Mutations in an antibody Fv modelled against fibronectin type-III domain containing protein 3a

Target, fibronectin type-III domain containing protein 3a: GSSGSSGVVEFTTCPDKPGIPVKPSVKGKIHSHSFKITWDPPKDNGGATINKYVVEMAEGSNGNKWEMIYSGATREHLCDRLNPGCFYRLRVYCISDGGQSAVSESLLVQTPAVSGPSSG

Starting Fv (heavy chain H: and light chain L:, each numbered sequentially): VH: EVQLVESGGGLVQPGGSLRLSCVASGLNIDDYEISWVRQAPGKGLEWVSAINGRIDEIYYSDSVKGRFTISRDSSMNTLYLQMDSLRVEDTAVYFCARDRDDEDSPYWWDSDAFEYWGQGTLVTVSS VL: QSVVTQPPSVSAAPGQKVTISCSGGSFNIGQHDVSWYQQLPGTAPKLLIYDNDKRLSGIPDRFSGSKSGTSATLDITGLQTGDEADYYCGTLDDNGTPSVFGGGTKLTVL

Here is the predicted structure of the unmutated complex.
Amino acid sequence: GSSGSSGVVEFTTCPDKPGIPVKPSVKGKIHSHSFKITWDPPKDNGGATINKYVVEMAEGSNGNKWEMIYSGATREHLCDRLNPGCFYRLRVYCISDGGQSAVSESLLVQTPAVSGPSSG
Amino acid sequence: EVQLVESGGGLVQPGGSLRLSCVASGLNIDDYEISWVRQAPGKGLEWVSAINGRIDEIYYSDSVKGRFTISRDSSMNTLYLQMDSLRVEDTAVYFCARDRDDEDSPYWWDSDAFEYWGQGTLVTVSS
Amino acid sequence: QSVVTQPPSVSAAPGQKVTISCSGGSFNIGQHDVSWYQQLPGTAPKLLIYDNDKRLSGIPDRFSGSKSGTSATLDITGLQTGDEADYYCGTLDDNGTPSVFGGGTKLTVL
């Protein structure tokens, strides 16, 4: 067979921002002080591999003081050190070489209350 | 390789007490959630209690809350169920059971399906 | 009384198919995965299906599970006399008792 090489100048397009991840969901038992969430990758990664996911959490059913609680490559996180009987909101975004996605819809979770006072 | 062996069952009168043991081998009980599940003669399965050693949480069914106490002894790799104020309705075979490993999760120890079971110990509450 | 219900019994001839249902609500089956257990007489339960539809290693593919809304089903095809047993579904519940079983279904192979 013939061989040949040429000085081909390769052009690659810059990746776009990744799409929004799907709203996270609870995985497994909701414990009094913790629960796990999982999420799926975005349907459109913008032409680049997702480097990591970021999870933010706000306390309260209408809470808006979002704090980052996870940054990493896996799509599952144990939200821990929580208070019983409280509401938490959770949302996810992802990051690739193309940039940062918008945040997902938020998930609302309520931790179980501890048992009420002993009657006796 | 994983084994759970229950003991401590027997005959007791209503209002009495009994302590069940579940000795584990092939696993460290501090790393897993382990449950007690009971089955009255001719009846179905009823989840009773669990202790999760990884996150230090304890759970009880409403039917036993306030009467039963689950605990563990790490040095003996043994789970206990202290049963107080026993009623005829507590008559059952008591199994100890452990959740399946979720090998695809960084939280492999936190699954919701019972893969490993002991053979059970019979508790009879009769006057 | 279980918050998750199953028919008390089902029966069919060898080689036939049966479906065992497991009915619950939004705080259990509606939010959580379902597992299925087989209990032969005089033995401890044996896990068959986890995560609604996944078979444990070594379980024949004639056992299959599914979930829709607040209900789950176990299908057993090609029935054998050795399948005669009690079957239980299990799941989590966000209210009250955190782990629950259905009431059980006795399968008779005629």
């Amino acid at each position: 067979g013939s061989s040949g090489s040429s000085g081909v100048v390769e052009f690659t397009t810059c990746p776009d921002k990744p799409g929004i991840p799907v709203k996270p969901s609870v995985k497994g038992k909701i414990h009094s002080h913790s629960f796990k969430i999982t999420w799926d990758p975005p349907k459109d990664n913008g032409g680049a591999t997702i480097n990591k996911y970021v999870v933010e959490m706000a306390e309260g059913s209408n809470g808006n003081k979002w704090e980052m609680i996870y940054s990493g490559a896996t799509r599952e996180h144990l939200c821990d050190r929580l208070n019983p009987g409280c509401f938490y909101r959770l949302r996810v975004y992802c990051i690739s070489d193309g940039g940062q996605s918008a945040v997902s819809e938020s998930l609302l979770v309520q931790t179980p209350a501890v048992s009420g006072p002993s009657s006796g | 390789e994983v084994q759970l062996v229950e003991s401590g069952g027997g005959l007791v009168q209503p209002g009495g007490s009994l302590r069940l043991s579940c000795v584990a081998s092939g696993l460290n009980i501090d790393d897993y959630e382990i449950s007690w599940v009971r089955q009255a003669p001719g009846k179905g399965l009823e989840w009773v209690s669990a202790i999760n050693g990884r996150i230090d949480e304890i759970y009880y069914s409403d039917s036993v809350k306030g009467r039963f106490t689950i605990s563990r002894d790490s040095s003996m790799n043994t789970l206990y169920l202290q049963m107080d104020s026993l009623r005829v309705e507590d008559t059952a075979v008591y199994f100890c059971a452990r959740d399946r490993d979720d090998e695809d999760s960084p939280y492999w120890w936190d699954s919701d399906a019972f893969e490993y079971w002991g053979q059970g110990t019979l508790v009879t509450v009769s006057s | 009384q279980s918050v998750v219900t199953q028919p008390p019994s089902v029966s069919a001839a060898p080689g036939q198919k049966v479906t065992i249902s497991c009915s619950g609500g939004s705080f259990n089956i509606g939010q959580h995965d379902v597992s299925w257990y087989q209990q032969l007489p005089g033995t401890a339960p044996k896990l068959l299906i986890y995560d609604n539809d996944k078979r444990l290693s070594g379980i024949p593919d004639r056992f299959s599970g599914s979930k829709s809304g607040t209900s789950a089903t176990l299908d057993i095809t090609g029935l054998q006399t050795g399948d005669e047993a009690d079957y239980y579904c299990g799941t989590l519940d966000d209210n009250g008792t955190p782990s629950v079983f259905g009431g059980g279904t006795k399968l008779t192979v005629l």

All structures and all changes in binding described here are computational predictions, and none has been checked by experiment.

Design 1. H:E33L, H:I55M and L:L92G are made in the starting Fv, the first reference, and computed binding goes down sharply. In the reference, H:E33 forms a salt bridge with target K29, H:I55 lies against target H31, and L:L92 rests on target G28 and K29. The variant has no reliable pose, so its contacts are unknown. Leucine cannot pair with a charge and glycine has no side chain to pack, which suggests a loss of support around target K29, although no single mutation can be blamed. The reference stays.

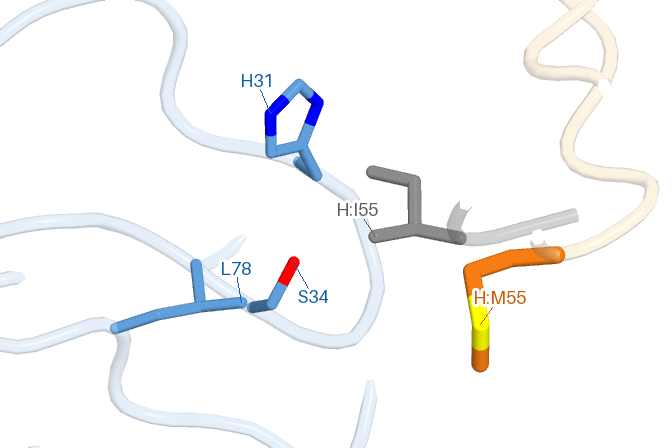
H:I55M near target H31, S34 and L78, with the variant laid onto the earlier pose; in close-ups the old side chain is gray, the new one orange and the target blue. Each close-up shows one of several predicted models, with close polar atoms joined by dashes; only those that persist from model to model count as bonds in the text.

Design 2. With H:E57W, L:H32L and L:L92Y, computed binding falls far below the reference. H:E57 originally packs against target H31 and S32 and hydrogen-bonds to the backbone of target S32 and H33. L:H32 only grazes target G28, while L:L92 covers G28 and K29. The variant cannot be placed with confidence. Large aromatic rings may crowd this target loop, and tryptophan lacks the carboxylate that suits backbone amides. None of the mutations is kept.

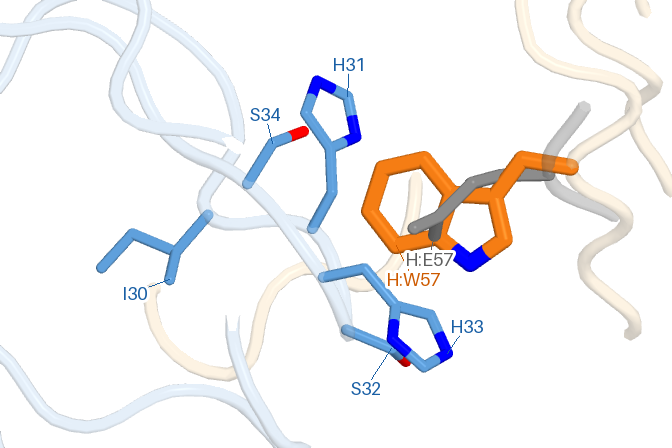
H:E57W beside target residues I30 to S34, with the variant superposed on the earlier pose.

Design 3. Combining H:W109Y, L:L92I and L:S99N makes computed binding go up. In CDR-L3, L:S99 has no stable contact, whereas the longer L:N99 hydrogen-bonds to target K29. L:I92 still packs against target G28 but leaves K29, and H:109 trades a faint contact with target L78 for one with target K36. The pose also moves: H:D112 settles against target K27 and L:Q31 pairs backbones with target V26. Against these gains, H:R100 approaches the like charge of K27, H:I55 and H:E57 stop packing on target H31, and H:Y107 leaves target E76. The new hydrogen bond and the altered pose may both help, but their shares cannot be separated. This design becomes the reference.

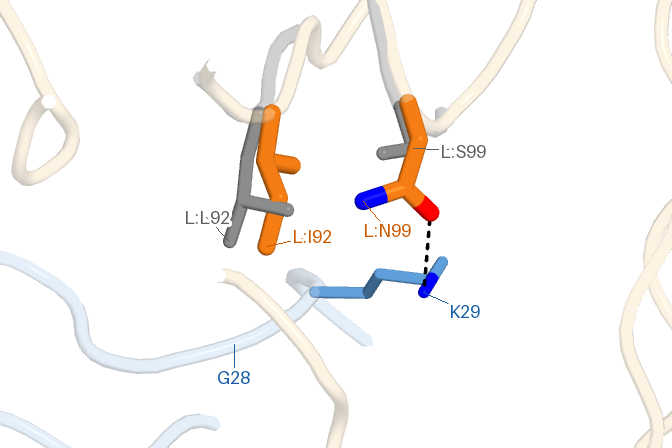
L:L92I and L:S99N at target G28 and K29, with the old binder laid onto the new pose.

Design 4. H:S105Q, H:D110K and L:I92V together send computed binding steeply down. In the reference, H:S105 hydrogen-bonds to target K36 and E76, and L:I92 sits against target G28. H:D110 packs on target G28 and K29, with hydrogen bonds to the K29 backbone and to target H31. No dependable pose emerges for the variant. Placing a lysine among the target's own lysines is a plausible cause, though the longer glutamine and shorter valine could also contribute. The reference is unchanged.

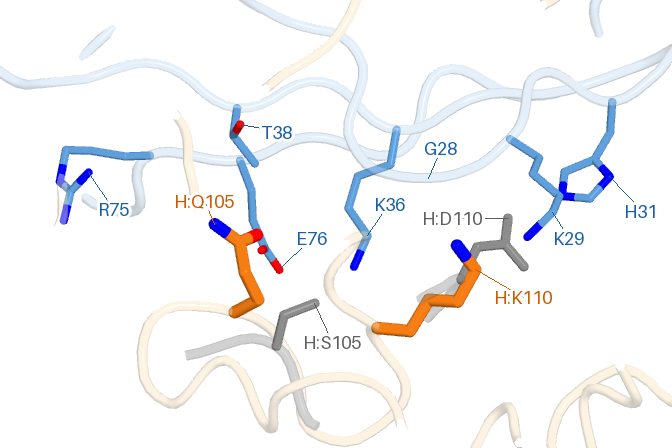
H:D110K and H:S105Q near target G28, K29, H31, K36 and E76, with the variant laid onto the earlier pose.

Design 5. The mutations are H:I55Y, H:D110Y and H:D112E, and computed binding goes down. H:Y55 packs against target H31, which the isoleucine only brushes. H:Y110 lies across target K27, G28 and K36 but lacks the aspartate's hydrogen bonds. H:E112 gives up the salt bridge with target K27 and makes only glancing contact with target V26 to G28, and L:Q31 loses its hydrogen bond to the target L108 backbone. Aromatic packing apparently fails to make up for the missing polar contacts. Design 3 remains the reference.

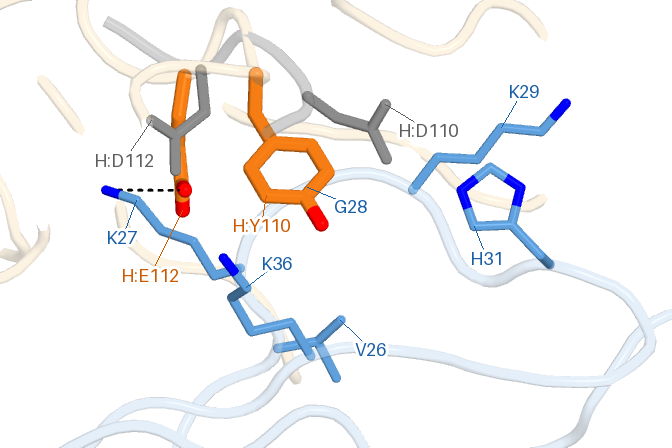
H:D110Y and H:D112E with target V26 to K29, H31 and K36.

Design 6. Made alone, H:D112E lowers computed binding. Locally the glutamate looks well placed: it keeps the packing and salt bridge with target K27 and adds packing and a backbone hydrogen bond at target G28. H:I55 also packs against target H31 again. The light chain, however, loses hydrogen bonds from L:Q31 to the target L108 backbone and from L:H32 to the target V26 backbone, even as L:D53 moves clear of the like-charged target D40. The extra methylene may disturb how the light chain sits, so conserving charge is not enough. The aspartate is retained.

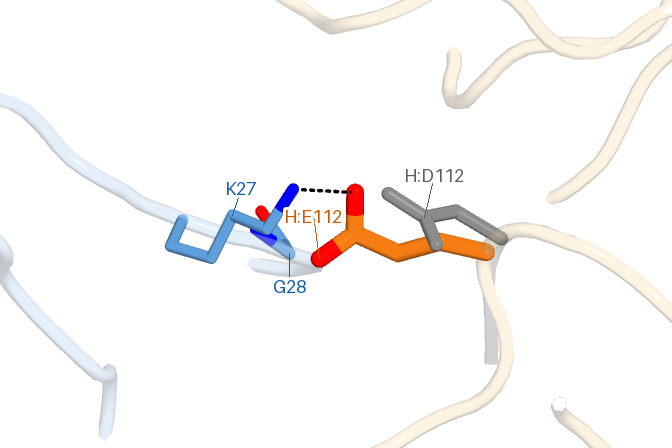
H:D112E at target K27 and G28, with the old binder superposed on the new pose.

Design 7. A large drop in computed binding follows H:Y59H, L:D51Q and L:K54R. In the reference, H:Y59 packs against target K29, and salt bridges join L:D51 to target K27 and L:K54 to target D40. The variant's position on the target is too uncertain to give contacts. Arginine preserves the positive charge, so neutralizing L:D51 and shrinking the ring beside target K29 seem likelier causes, though neither is tested alone. The mutations are discarded.

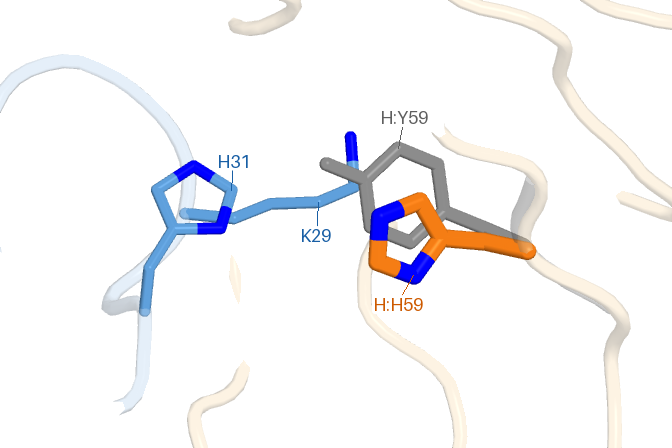
H:Y59H near target K29 and H31, with the variant laid onto the earlier pose.

Design 8. H:P106L, L:N95S and L:P98L are introduced, and computed binding rises. H:P106 has no lasting contact, but H:L106 hydrogen-bonds through its backbone to target E76, and neighboring H:Y107 gains packing with target E76 and H77. L:S95 lightly meets target I30, where the asparagine has no steady partner, and L:G96 pairs backbones with I30. L:L98 makes less contact with target K29 than the proline does. H:R100 withdraws from the like-charged target K27, while H:D110 and H:D112 lose packing with target G28 and K27, respectively. Replacing proline frees a backbone amide and relaxes the loop, which could explain the new backbone bonds, but the credit belongs to the set. Design 8 is the new reference.

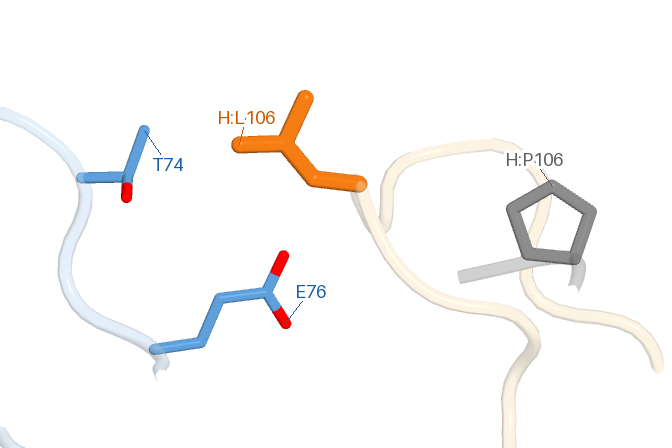
H:P106L beside target T74 and E76, with the old binder laid onto the new pose.

Design 9. For H:S105R, L:H32I and L:N99D, computed binding goes down by a wide margin. H:R105 finds no steady partner, forfeiting the serine's hydrogen bond to target E76 despite its complementary charge. L:I32 keeps the histidine's packing with target V26, but loses both the packing with target I30 and the hydrogen bond to the target G28 backbone. L:D99 turns the hydrogen bond with target K29 into a salt bridge. The pose changes, bringing H:E57 against target S32 and H:Y109 against target H31 and L78, while L:Q31 loses its backbone pairing with V26. The lost hydrogen bonds probably outweigh the added packing. The reference stands.

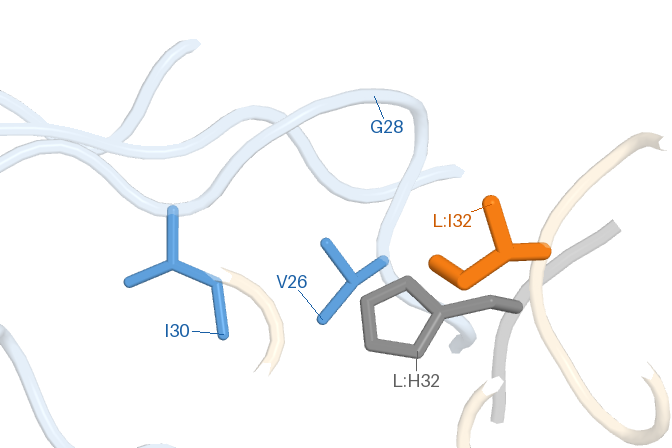
L:H32I with target V26, G28 and I30.

Design 10. L:D94E leaves computed binding essentially level. Neither side chain makes a stable target contact, which probably explains why the extra length matters so little here. The mutation is not carried forward.

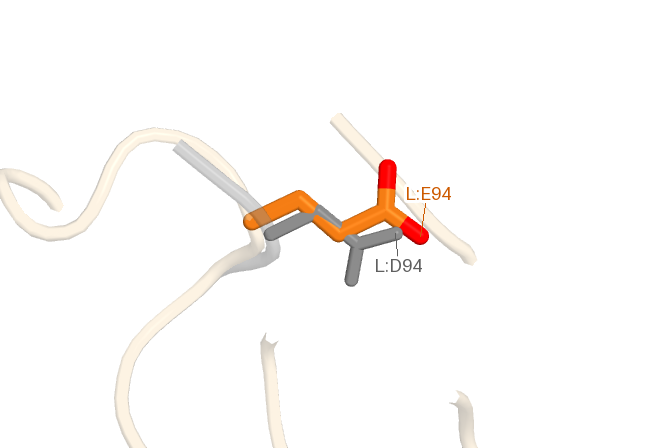
L:D94E, with no target residue close enough to be drawn.

Design 11. With L:N99D on its own, computed binding goes down. The hydrogen bond to target K29 again becomes a salt bridge, H:D102 gains a salt bridge with target K36, and L:I92 packs against target G28. These contacts do not explain the decline. One possibility is that removing water from a charged aspartate costs more than the pairing returns. The steeper fall in design 9 suggests that its other mutations add harm of their own. L:N99 is kept.

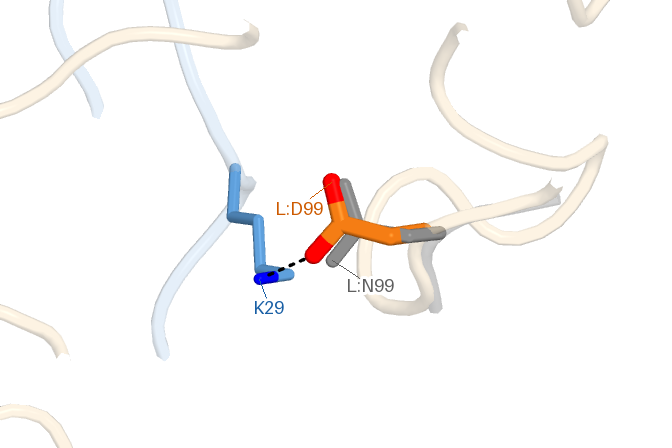
L:N99D next to target K29.

Design 12. Computed binding goes up with the single mutation L:L98A. Leucine and alanine both make only marginal contact with target K29, and the gains appear in CDR-H3: H:D110 and H:D112 pack against target K27, and H:D112 hydrogen-bonds to the target G28 backbone. The effect therefore seems indirect, with the smaller side chain perhaps letting the target loop settle closer to the heavy chain. This design takes over as the reference.

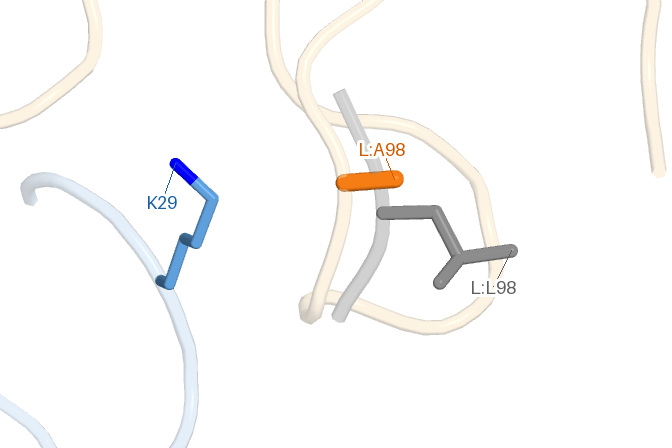
L:L98A next to target K29.

Design 13. H:D112G, H:E115D and L:T97V bring computed binding down. Glycine loses the whole network of H:D112, including its packing with target K27 and G28, its salt bridge and its backbone hydrogen bond. H:115 has no steady contact in either form. L:V97 keeps the threonine's packing with target P112 and adds a backbone hydrogen bond to target K29. Elsewhere, H:E57 engages target S32 and H:D110 bonds to the K29 backbone, but the contacts of H:Y59 with K29, H:D110 with K27 and L:Q31 with the target V26 backbone are lost. Removing the aspartate is the likeliest cause, consistent with design 6. The reference holds.

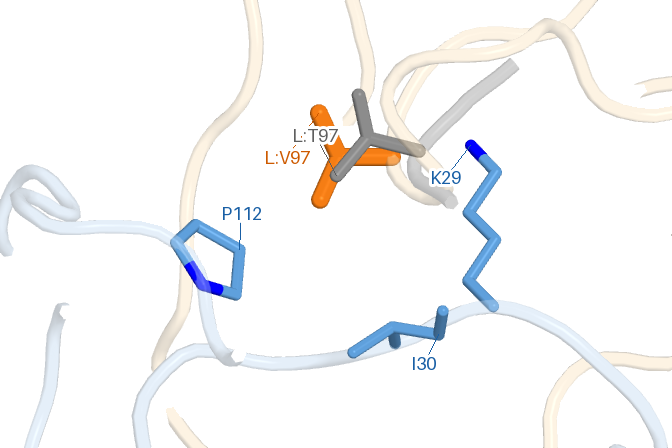
L:T97V with target K29, I30 and P112.

Design 14. When H:Y59W, H:Y109T and H:D112M are combined, computed binding goes down heavily. H:W59 packs against target H31 but loses the tyrosine's hydrogen bond to it and its packing with target K29. H:109 stays peripheral. H:M112 retains only packing with target G28, having no charge to offer target K27. L:I92 gains contact with K29, while H:D110 stops packing on K27 and L:Q31 on target L107. Hydrophobic bulk again appears to be a poor substitute for well-placed polar groups, and the mutations are dropped.

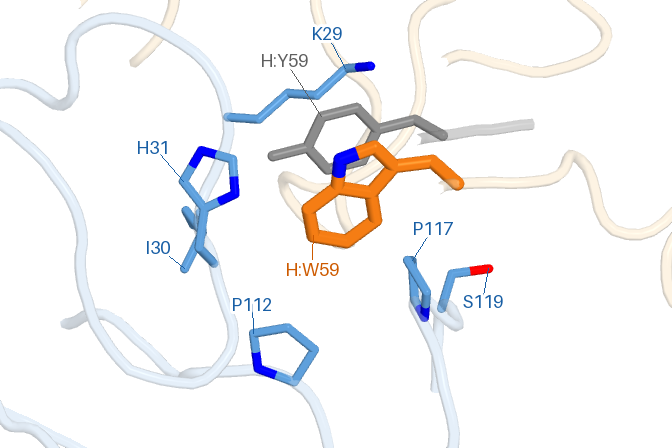
H:Y59W with target K29, I30, H31 and P112.

The best design overall is design 12, which carries H:P106L, H:W109Y, L:L92I, L:N95S, L:P98A and L:S99N. Its computed binding is far above that of the starting Fv, and its interface is modelled with moderate confidence.

Final Fv: VH: EVQLVESGGGLVQPGGSLRLSCVASGLNIDDYEISWVRQAPGKGLEWVSAINGRIDEIYYSDSVKGRFTISRDSSMNTLYLQMDSLRVEDTAVYFCARDRDDEDSLYWYDSDAFEYWGQGTLVTVSS VL: QSVVTQPPSVSAAPGQKVTISCSGGSFNIGQHDVSWYQQLPGTAPKLLIYDNDKRLSGIPDRFSGSKSGTSATLDITGLQTGDEADYYCGTIDDSGTANVFGGGTKLTVL

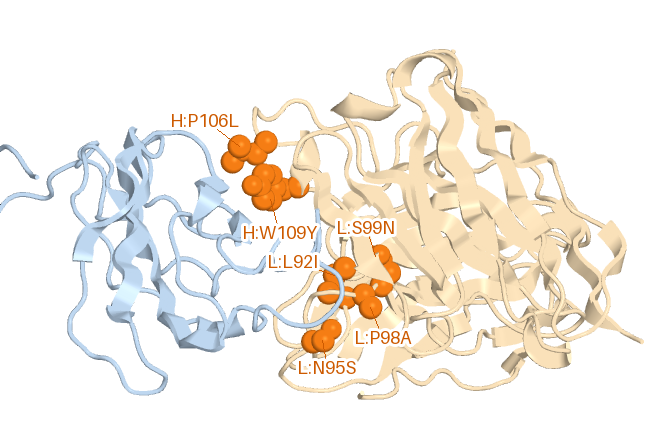
The final complex, with the target pale blue, the binder pale orange and side chains that differ from the start shown as orange spheres.

The predictions favor a binder that surrounds the target's V26 to H31 loop with precisely sized polar groups. Target K27 is met by the carboxylates of H:D112, L:D33 and L:D51, and aspartate is preferred at H:112 even over glutamate. Target K29 takes a salt bridge from H:E33, aromatic packing from H:W47 and H:Y59, and a hydrogen bond from L:N99, where the neutral amide does better than an acid. Target H31 is held by H:I55, H:E57 and a hydrogen bond from H:Y59. Beside the loop, acidic H:D110 pairs with target K36 and the small hydroxyl of H:S105 suits target E76. On the light chain, L:I92 covers target G28, L:H32 packs against target V26 and I30, and L:Q31 and L:G96 pair with the backbones of V26 and I30. Alanine is favored over leucine at L:98, and prolines at H:106 and L:98 appear dispensable. The changes to avoid, judged mostly from combined mutations, are removing or reversing the charges that face the target's lysines and exchanging hydrogen-bonding side chains for bulky or hydrophobic ones.